The target is a DUF6843 domain-containing protein from Chromatiaceae.

Target sequence: MTTTFTLPNFKSILLCSFASALLSYSLTACSDPVQQREAEHYILPANYVGAFYVIFDQASGEPLQYQHDARQYQIPANGVLLTQAKISEGAIAADKLRFFRQNAPEQLTEITSRWLTSIDTEQAYQDNTTYIFGGGPGVYSSSELKCDIHFRGFHIGTKSQILDEVNHFDIESFIRQNKLNCD

Starting binder sequence: MPEFKKDALKFAKRKLKKLGLDKPKIFNEILDQIEEYPDDNKYSNPDMDLLEIIFAVVRKYKKLREQ

Backbone model:
């Protein structure tokens, strides 16, 4: 009939039985699968430099757009996209997270270089290469809000541009000054 | 103090000196905020967060100096 003695659950049970006294927290951590989020494309203005953000769950924001099974985030000139979409959670493969500058409606230039090391690195970044930095999820909370405001933040620029304070802004101040909400 | 915080503080000292803002009061304002940042937040990008902390203080004092 059918039953094979396929052992993946059996091996997991055996590991818990033999190692549970010493390694139980590590087995719990290993048992949680990493969720994968859908592909994301960020479309920036042609000459954009500095911080950019997507703020989610905004009723007055842009509806979510898809192309080629990827979320399309069209970043406006002020660097802050308000979207009706919910934040997508989970890990994303490097080839599914893509960034472009739009020179014309049908003309995109992809930005593929990533800044992955610490701020005070002696690693040589090139002054003539444009990098993407950031991408972690963020949450703004306030006692005046009925819910949390979720966002993702990035930077785009050369080494000197990313390290120049004029190209940064405080997203929490932006949220407060524009009285953003999530109801 | 974790290494990523030490790296951020080294950058802050260099940046303040380059801008002529290397006063103890200004550095201590950055230091206090970086010390309050979580040491063990492994689910965020702390380097971007610490950079924003440093640059918020820098912008504050550049604006005050220009008035």
């Amino acid at each position: 009939m059918t039953t094979t003695f396929t052992l993946p659950n059996f091996k997991s049970i055996l590991l818990c039985s033999f190692a549970s006294a010493l390694l139980s927290y590590s087995l719990t951590a290993c048992s949680d699968p990493v969720q994968q989020r859908e592909a994301e494309h960020y479309i920036l203005p042609a000459n954009y430099v500095g911080a950019f953000y997507v703020i989610f769950d905004q009723a007055s924001g842009e509806p979510l757009q898809y192309q080629h099974d990827a979320r399309q985030y069209q970043i406006p000139a002020n660097g802050v996209l308000l979207t009706q979409a919910k934040i997508s959670e989970g890990a994303i493969a490097a080839d599914k997270l893509r960034f472009f500058r739009q020179n014309a409606p049908e003309q995109l230039t992809e930005i593929t270089s990533r800044w992955l090391t610490s701020i005070d690195t002696e690693q040589a970044y090139q002054d003539n290469t444009t990098y993407i930095f950031g991408g972690g999820p963020g949450v703004y909370s306030s006692s005046e809000l009925k819910c949390d405001i979720h966002f993702r933040g990035f930077h785009i620029g050369t080494k000197s541009q990313i390290l120049d304070e004029v190209n940064h802004f405080d997203i929490e101040s932006f949220i407060r000054q524009n009285k953003l909400n999530c109801d | 103090m974790p290494e990523f915080k030490k790296d951020a503080l080294k950058f802050a000292k260099r940046k303040l000196k380059k801008l002529g803002l290397d006063k103890p009061k200004i550095f201590n304002e950055i230091l206090d905020q970086i010390e309050e940042y979580p040491d063990d937040n492994k689910y965020s990008n702390p380097d971007m967060d610490l950079l924003e902390i440093i640059f918020a203080v820098v912008r504050k004092y550049k604006k005050l100096r220009e008035q």

All structures and binding outcomes described here are computed predictions, and none comes from an experiment.

The first mutant, p.Phe11Arg, alters the binder's first helix, where Phe11 rests against the target's Ile119 and Leu163. The predicted effect on the binder's hold on the target is a severe loosening. The arginine mutant cannot be placed on the target with confidence, probably because a charged group is costly to bury between aliphatic side chains. The starting design remains the reference, the design on which each mutant is built until one improves on it.

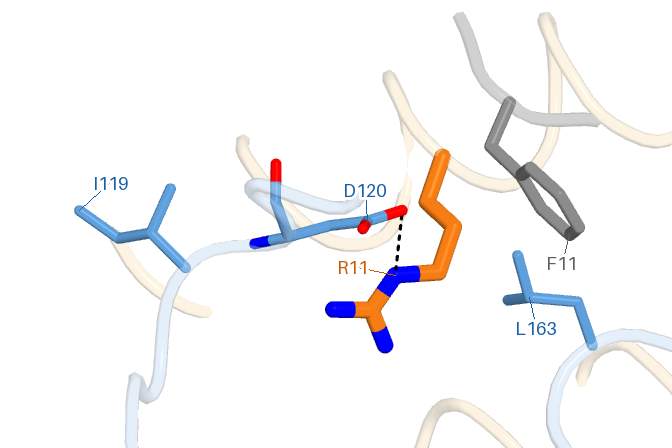
The site of p.Phe11Arg, with the old side chain in gray, the new one in orange and the target's Ile119, Asp120 and Leu163 in blue. These views use one predicted model apiece and draw its polar contacts as dashes; only those that persist from model to model count as bonds in the text.

In the same helix, p.Asp7Asn neutralizes a residue that hydrogen-bonds to the target's Ser118 and lies against the like-charged Asp120. The mutation is expected to leave binding about as it is. Asparagine keeps these contacts without the repulsion, but the binder's Arg14 loses its salt bridge to Asp120, and the effects may cancel. The reference keeps Asp7.

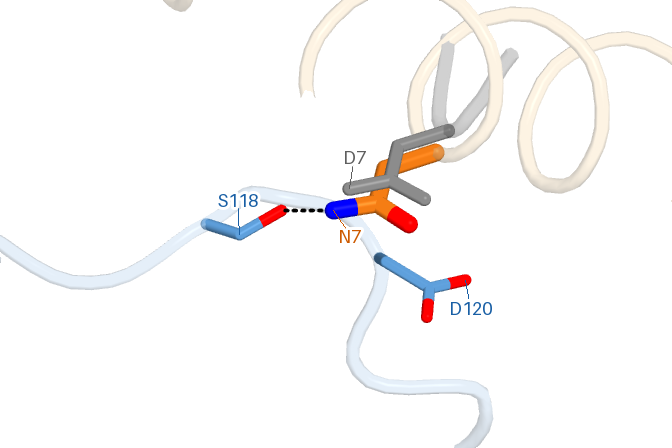
The p.Asp7Asn mutation beside the target's Ser118 and Asp120.

On the binder's third helix, p.Leu51Trp enlarges a side chain that touches the target's Ile119 and His168. Introduced into the binder, it gives a predicted affinity that is badly compromised. No reliable binding arrangement emerges, which suggests that the indole ring is too bulky for the space available.

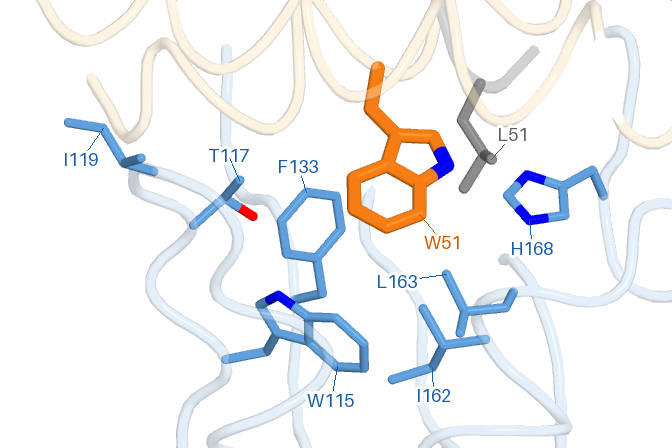
The p.Leu51Trp mutation among target residues including Ile119, Phe133, Leu163 and His168.

The binder's Lys15, replaced in p.Lys15Ile, donates a hydrogen bond to the backbone of the target's Leu163 and forms a salt bridge with Glu165. Taken on its own, the mutation appears to disfavor binding in the prediction. The mutant's position on the target is uncertain, but isoleucine can supply neither polar interaction, a likely reason for the decline.

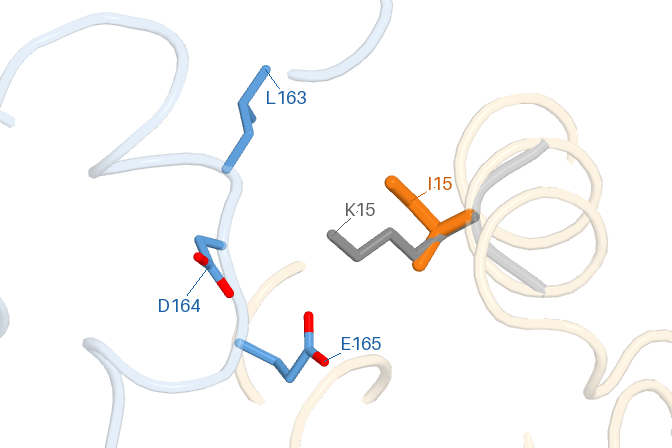
The p.Lys15Ile mutant laid onto the reference pose, near the target's Leu163, Asp164 and Glu165.

The mutation p.Leu51Ala trims to a methyl group the leucine that meets the target's Ile119 and His168. For this mutant, the computed affinity declines steeply. The complex is no longer well defined, and alanine plausibly covers too little of the target's nonpolar surface.

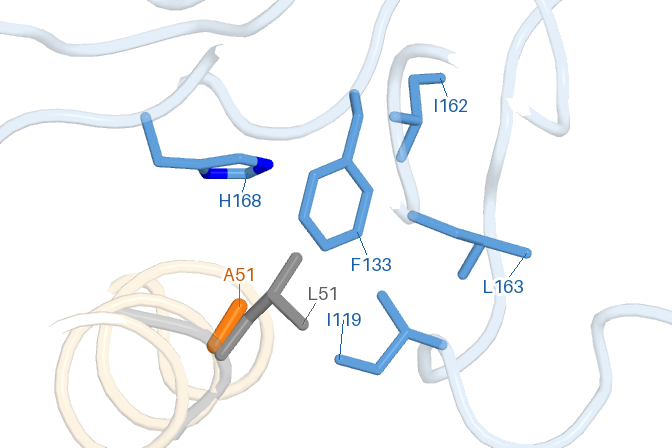
The p.Leu51Ala mutation facing the target's Ile119, Phe133, Leu163 and His168.

Late in the binder's third helix, Lys62 forms a salt bridge with the target's Glu165. The change is p.Lys62Met, and the modelled hold on the target is looser. Methionine finds no lasting partner. Elsewhere, the binder's Met48 gains contact with the target's Tyr53, while its Asp47 leaves the target's Ile119. Since methionine is similar to lysine in length, the missing charge is the probable cause.

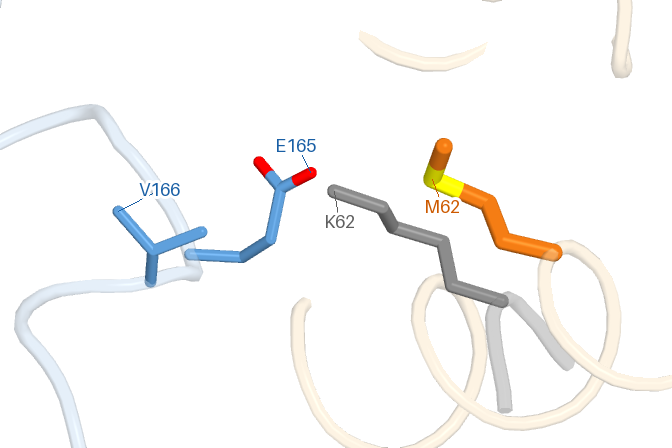
The p.Lys62Met mutation next to the target's Glu165 and Val166.

The mutation p.Phe55Tyr adds a hydroxyl to a binder ring that lies across the target's Leu163, Asp164, Glu165 and His168. It is expected to weaken binding greatly. With no dependable structure to inspect, one can only infer that the hydroxyl lacks room or is buried without a hydrogen-bonding partner.

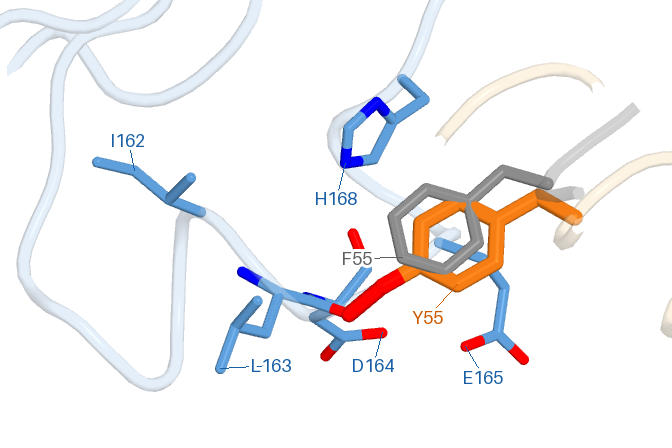
The p.Phe55Tyr mutation with the target's Ile162 to Glu165 and His168.

In p.Phe55Asn, a small amide replaces the same ring over the target's Leu163 to Glu165 and His168. Once introduced, it gives a computed affinity that is compromised, though less severely than with tyrosine. This mutant also lacks a trustworthy placement, presumably because asparagine cannot reproduce the broad nonpolar face of phenylalanine.

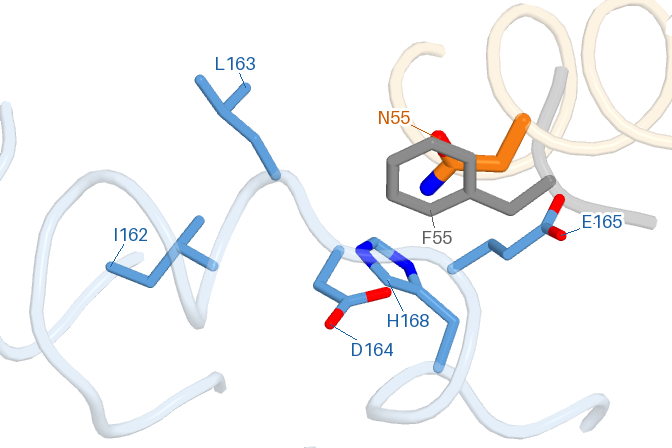
The p.Phe55Asn mutation near the target's Leu163, Asp164, Glu165 and His168.

The mutation p.Leu51Glu puts an acid where the binder's leucine contacts the target's Ile119 and His168. By itself, it appears strongly unfavorable to predicted binding. No convincing complex results, and the cost of stripping water from a carboxylate in largely nonpolar surroundings may be responsible.

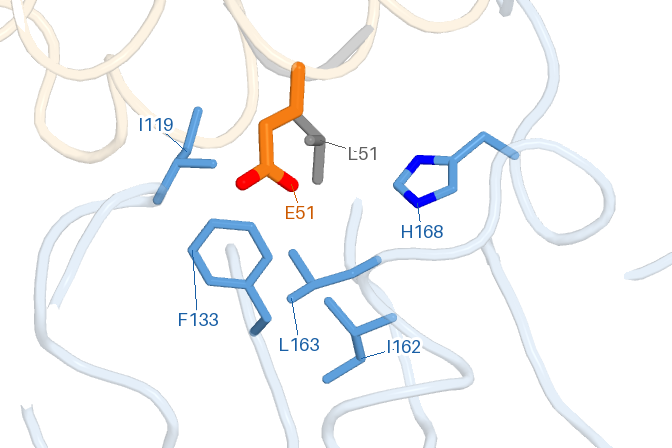
The p.Leu51Glu mutant superposed on the reference pose, with the target's Ile119, Phe133, Leu163 and His168.

With p.Phe55His, an imidazole replaces the phenyl ring that covers the target's Leu163 to Glu165 and His168. For this mutant, the predicted affinity falls sharply, and the bound arrangement is unresolved. Tyrosine, asparagine and histidine are all more polar than phenylalanine, so the site seems to prefer a nonpolar group, with aromaticity alone being insufficient. The reference is still the starting design.

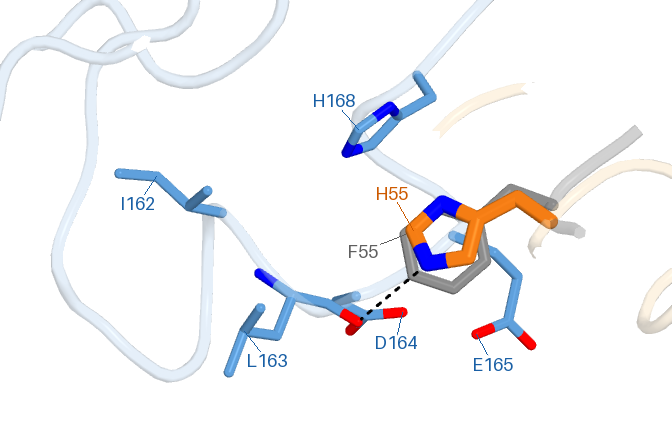
The p.Phe55His mutation alongside the target's Leu163, Asp164, Glu165 and His168.

Early in the binder's third helix, Met48 lies on the target's Phe133, Gly153 and Phe154. The change is p.Met48Phe, and the predicted hold on the target is tighter. Phenylalanine retains these neighbors and also reaches the target's Tyr53, Gly134 and His155. The binder's Leu51 picks up the target's Leu163, while its Asp47 loses the target's Ile119. Glycines leave the surface of a strand exposed, and a flat, rigid ring probably covers this aromatic-bordered patch better than flexible methionine does. This mutant becomes the reference.

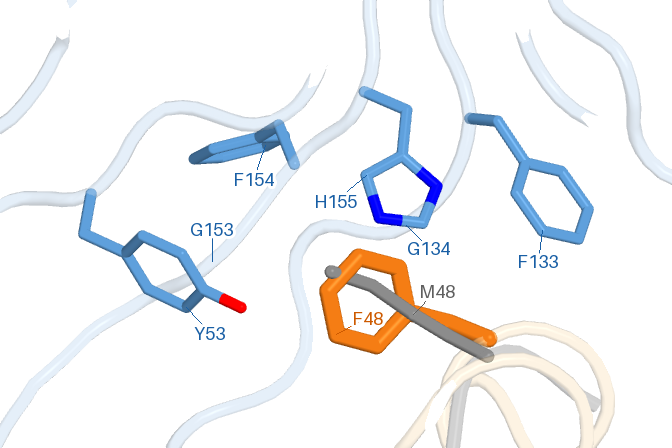
The p.Met48Phe mutation with the target's Tyr53, Phe133, Gly134, Gly153, Phe154 and His155.

In the new reference, Leu51 touches the target's Ile119, Leu163 and His168, and p.Leu51Thr makes it shorter and branched at the beta carbon. The mutation is expected to improve binding. Threonine settles against the target's Ile119 and Phe133, and the surrounding contacts shift. The binder's Asp47 and Glu52 gain packing against the target's Thr117 and His168, respectively, and its Arg59 gains a hydrogen bond to the target's Glu165 backbone. Hydrogen bonds from the binder's Asp7 and Glu52 to the target's Ser118 and His155 disappear, as does the contact of its Phe55 with the target's Asp164.

A compact, branched, uncharged side chain may let the helix reseat while still covering nonpolar surface. Threonine is tested only with Phe48 present, unlike the earlier substitutions here, so its advantage could depend on that ring. The reference now carries p.Met48Phe/p.Leu51Thr.

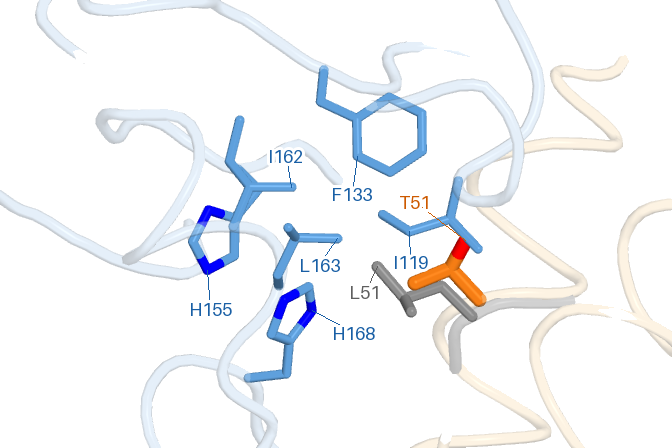
The p.Leu51Thr mutation among target residues including Ile119, Phe133, Leu163 and His168.

The adjacent binder residue, Glu52, leans on and hydrogen-bonds to the target's His168. Introduced into the binder, p.Glu52Pro gives a modelled affinity that is severely compromised. Proline makes no persistent contact with the target. The binder's Asn45 loses a hydrogen bond to the target's Gly134 backbone, and its Asp47 parts from the target's Thr117 and Phe133. New contacts from the binder's Asp7 and Arg14 to the target's Asp120 and Glu122 do not compensate. Lacking a backbone amide hydrogen, proline probably distorts the helix as well.

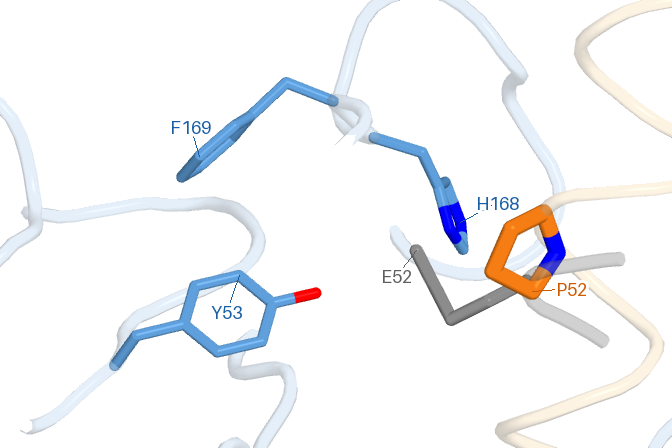
The p.Glu52Pro mutation near the target's Tyr53, His168 and Phe169.

The mutation p.Phe48Leu substitutes an aliphatic group for the binder ring that now rests on the target's Phe133, Gly134, Gly153 and Phe154. Taken alone, it appears to disfavor computed binding heavily. The binder has no well-supported position on the target. Hydrophobicity seems insufficient here, as branched leucine probably cannot lie flat against the strands.

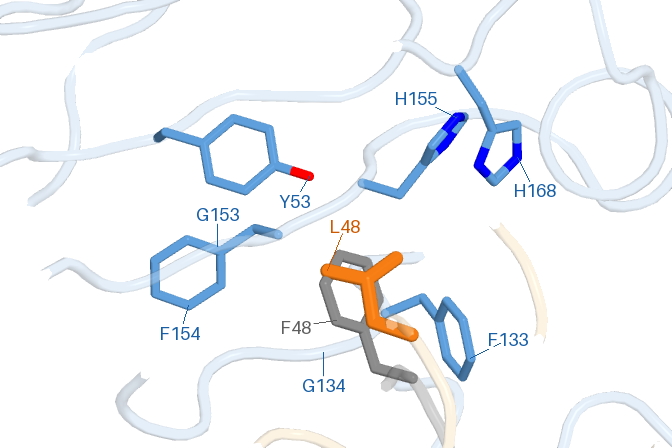
The p.Phe48Leu mutation over target residues including Phe133, Gly134, Gly153 and Phe154.

The binder's Asp47 touches the target's Thr117, Ser118 and Phe133 and hydrogen-bonds to the Ser118 backbone. For the p.Asp47Leu mutant, the predicted affinity drops by a wide margin. Leucine spreads along the target from Trp115 to Ile119 and still meets Phe133, but the hydrogen bond is gone. The binder's Leu19 gains contact with the target's Glu165, whereas its Val58 loses that contact, its Arg59 loses the bond to the Glu165 backbone, and its Glu52 no longer leans on the target's His168. Wider packing apparently cannot replace a polar anchor that may keep the helix aligned.

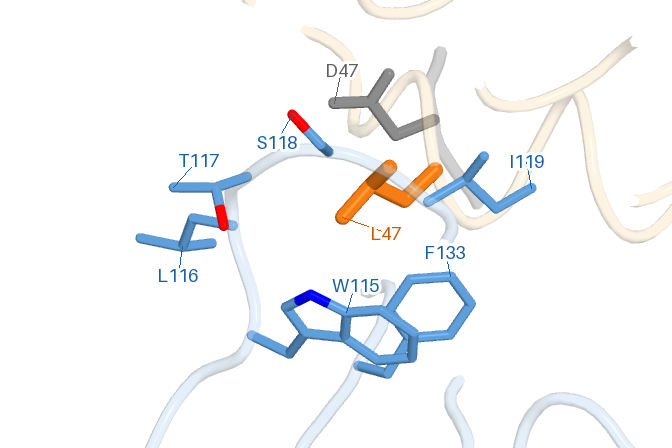
The p.Asp47Leu mutation beside the target's Trp115 to Ile119 and Phe133.

The change p.Glu52Gln converts the binder carboxylate that hydrogen-bonds to and rests against the target's His168 into an amide. Its predicted effect is a tighter hold on the target. Glutamine keeps the hydrogen bond, though not the packing, and the binder's Phe55 gains contact with the target's Ile119. Unlike proline, glutamine suits a helix, and shedding a negative charge may help near the target's acidic Asp164, Glu165 and Asp170. The mutation joins the reference.

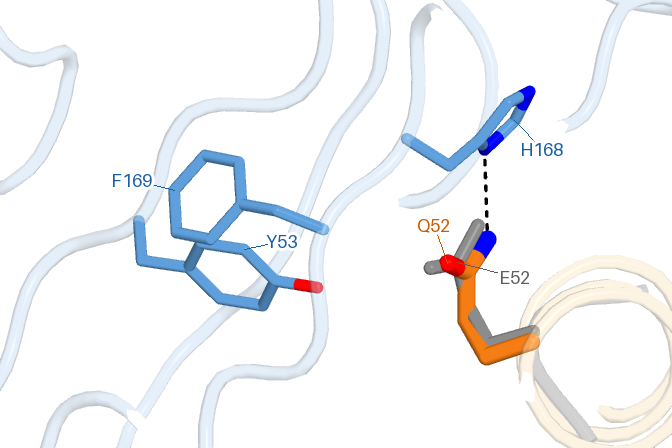
The p.Glu52Gln mutation near the target's Tyr53, His168 and Phe169.

In the binder's first helix, p.Leu19His replaces a leucine that only grazes the target's Glu165. The mutation is expected to weaken binding drastically, and no credible bound arrangement is found. So marginal a contact does not explain the loss, although leucine may support the binder's own fold. Leu19 is retained.

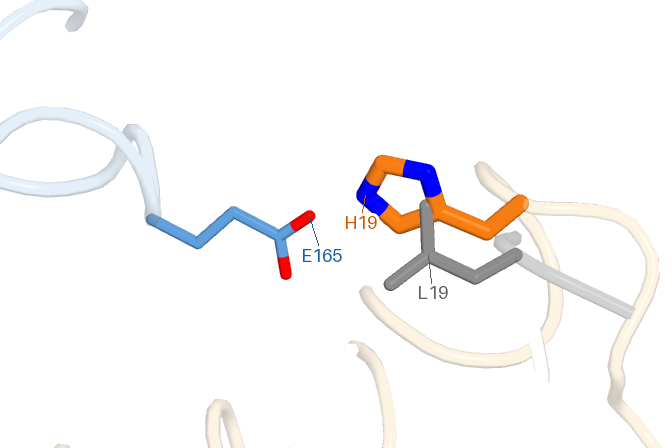
The p.Leu19His mutation and the target's Glu165.

The best design overall is p.Met48Phe/p.Leu51Thr/p.Glu52Gln, which has a confidently modelled interface and is predicted to bind far better than the starting binder.

Final binder sequence: MPEFKKDALKFAKRKLKKLGLDKPKIFNEILDQIEEYPDDNKYSNPDFDLTQIIFAVVRKYKKLREQ

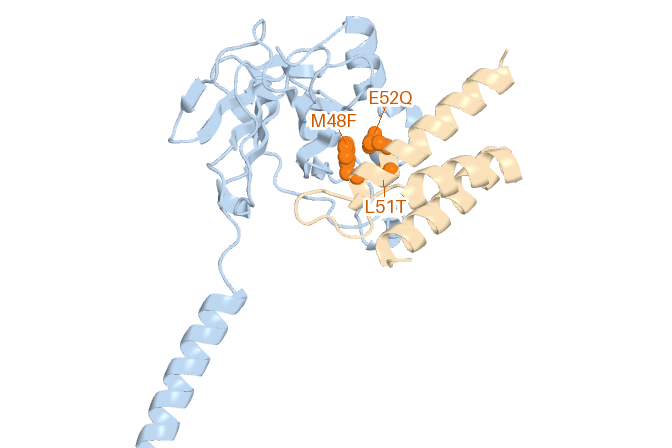
The final complex, with the target in pale blue, the binder in pale orange and the side chains of p.Met48Phe/p.Leu51Thr/p.Glu52Gln as orange spheres.

Against this target, the predictions favor a core of phenylalanines: the binder's Phe48 on the target's strand surface of Phe133, Gly134, Gly153 and Phe154, and its Phe11 and Phe55 on the target's Ile119 and Leu163. Between these patches, binder position 51 does best with threonine, at least alongside Phe48.

Around the core, they favor specific polar partners. Lysines at binder positions 15 and 62 pair with the target's Glu165, aspartate at 47 bonds to the target's Ser118 backbone, and neutral glutamine at 52 bonds to its His168. The binder's Lys10 and Arg14 also form salt bridges with the target's Asp120, though neither is tested by mutation, and position 7 accepts aspartate or asparagine.

In the binder, the predictions argue against arginine at 11, polar groups at 55, leucine at 47 or 48, and tryptophan, alanine or glutamate at 51. They also disfavor proline at 52, nonpolar replacements for the lysines at 15 and 62, and histidine at 19, even though that position lies at the very edge of the interface.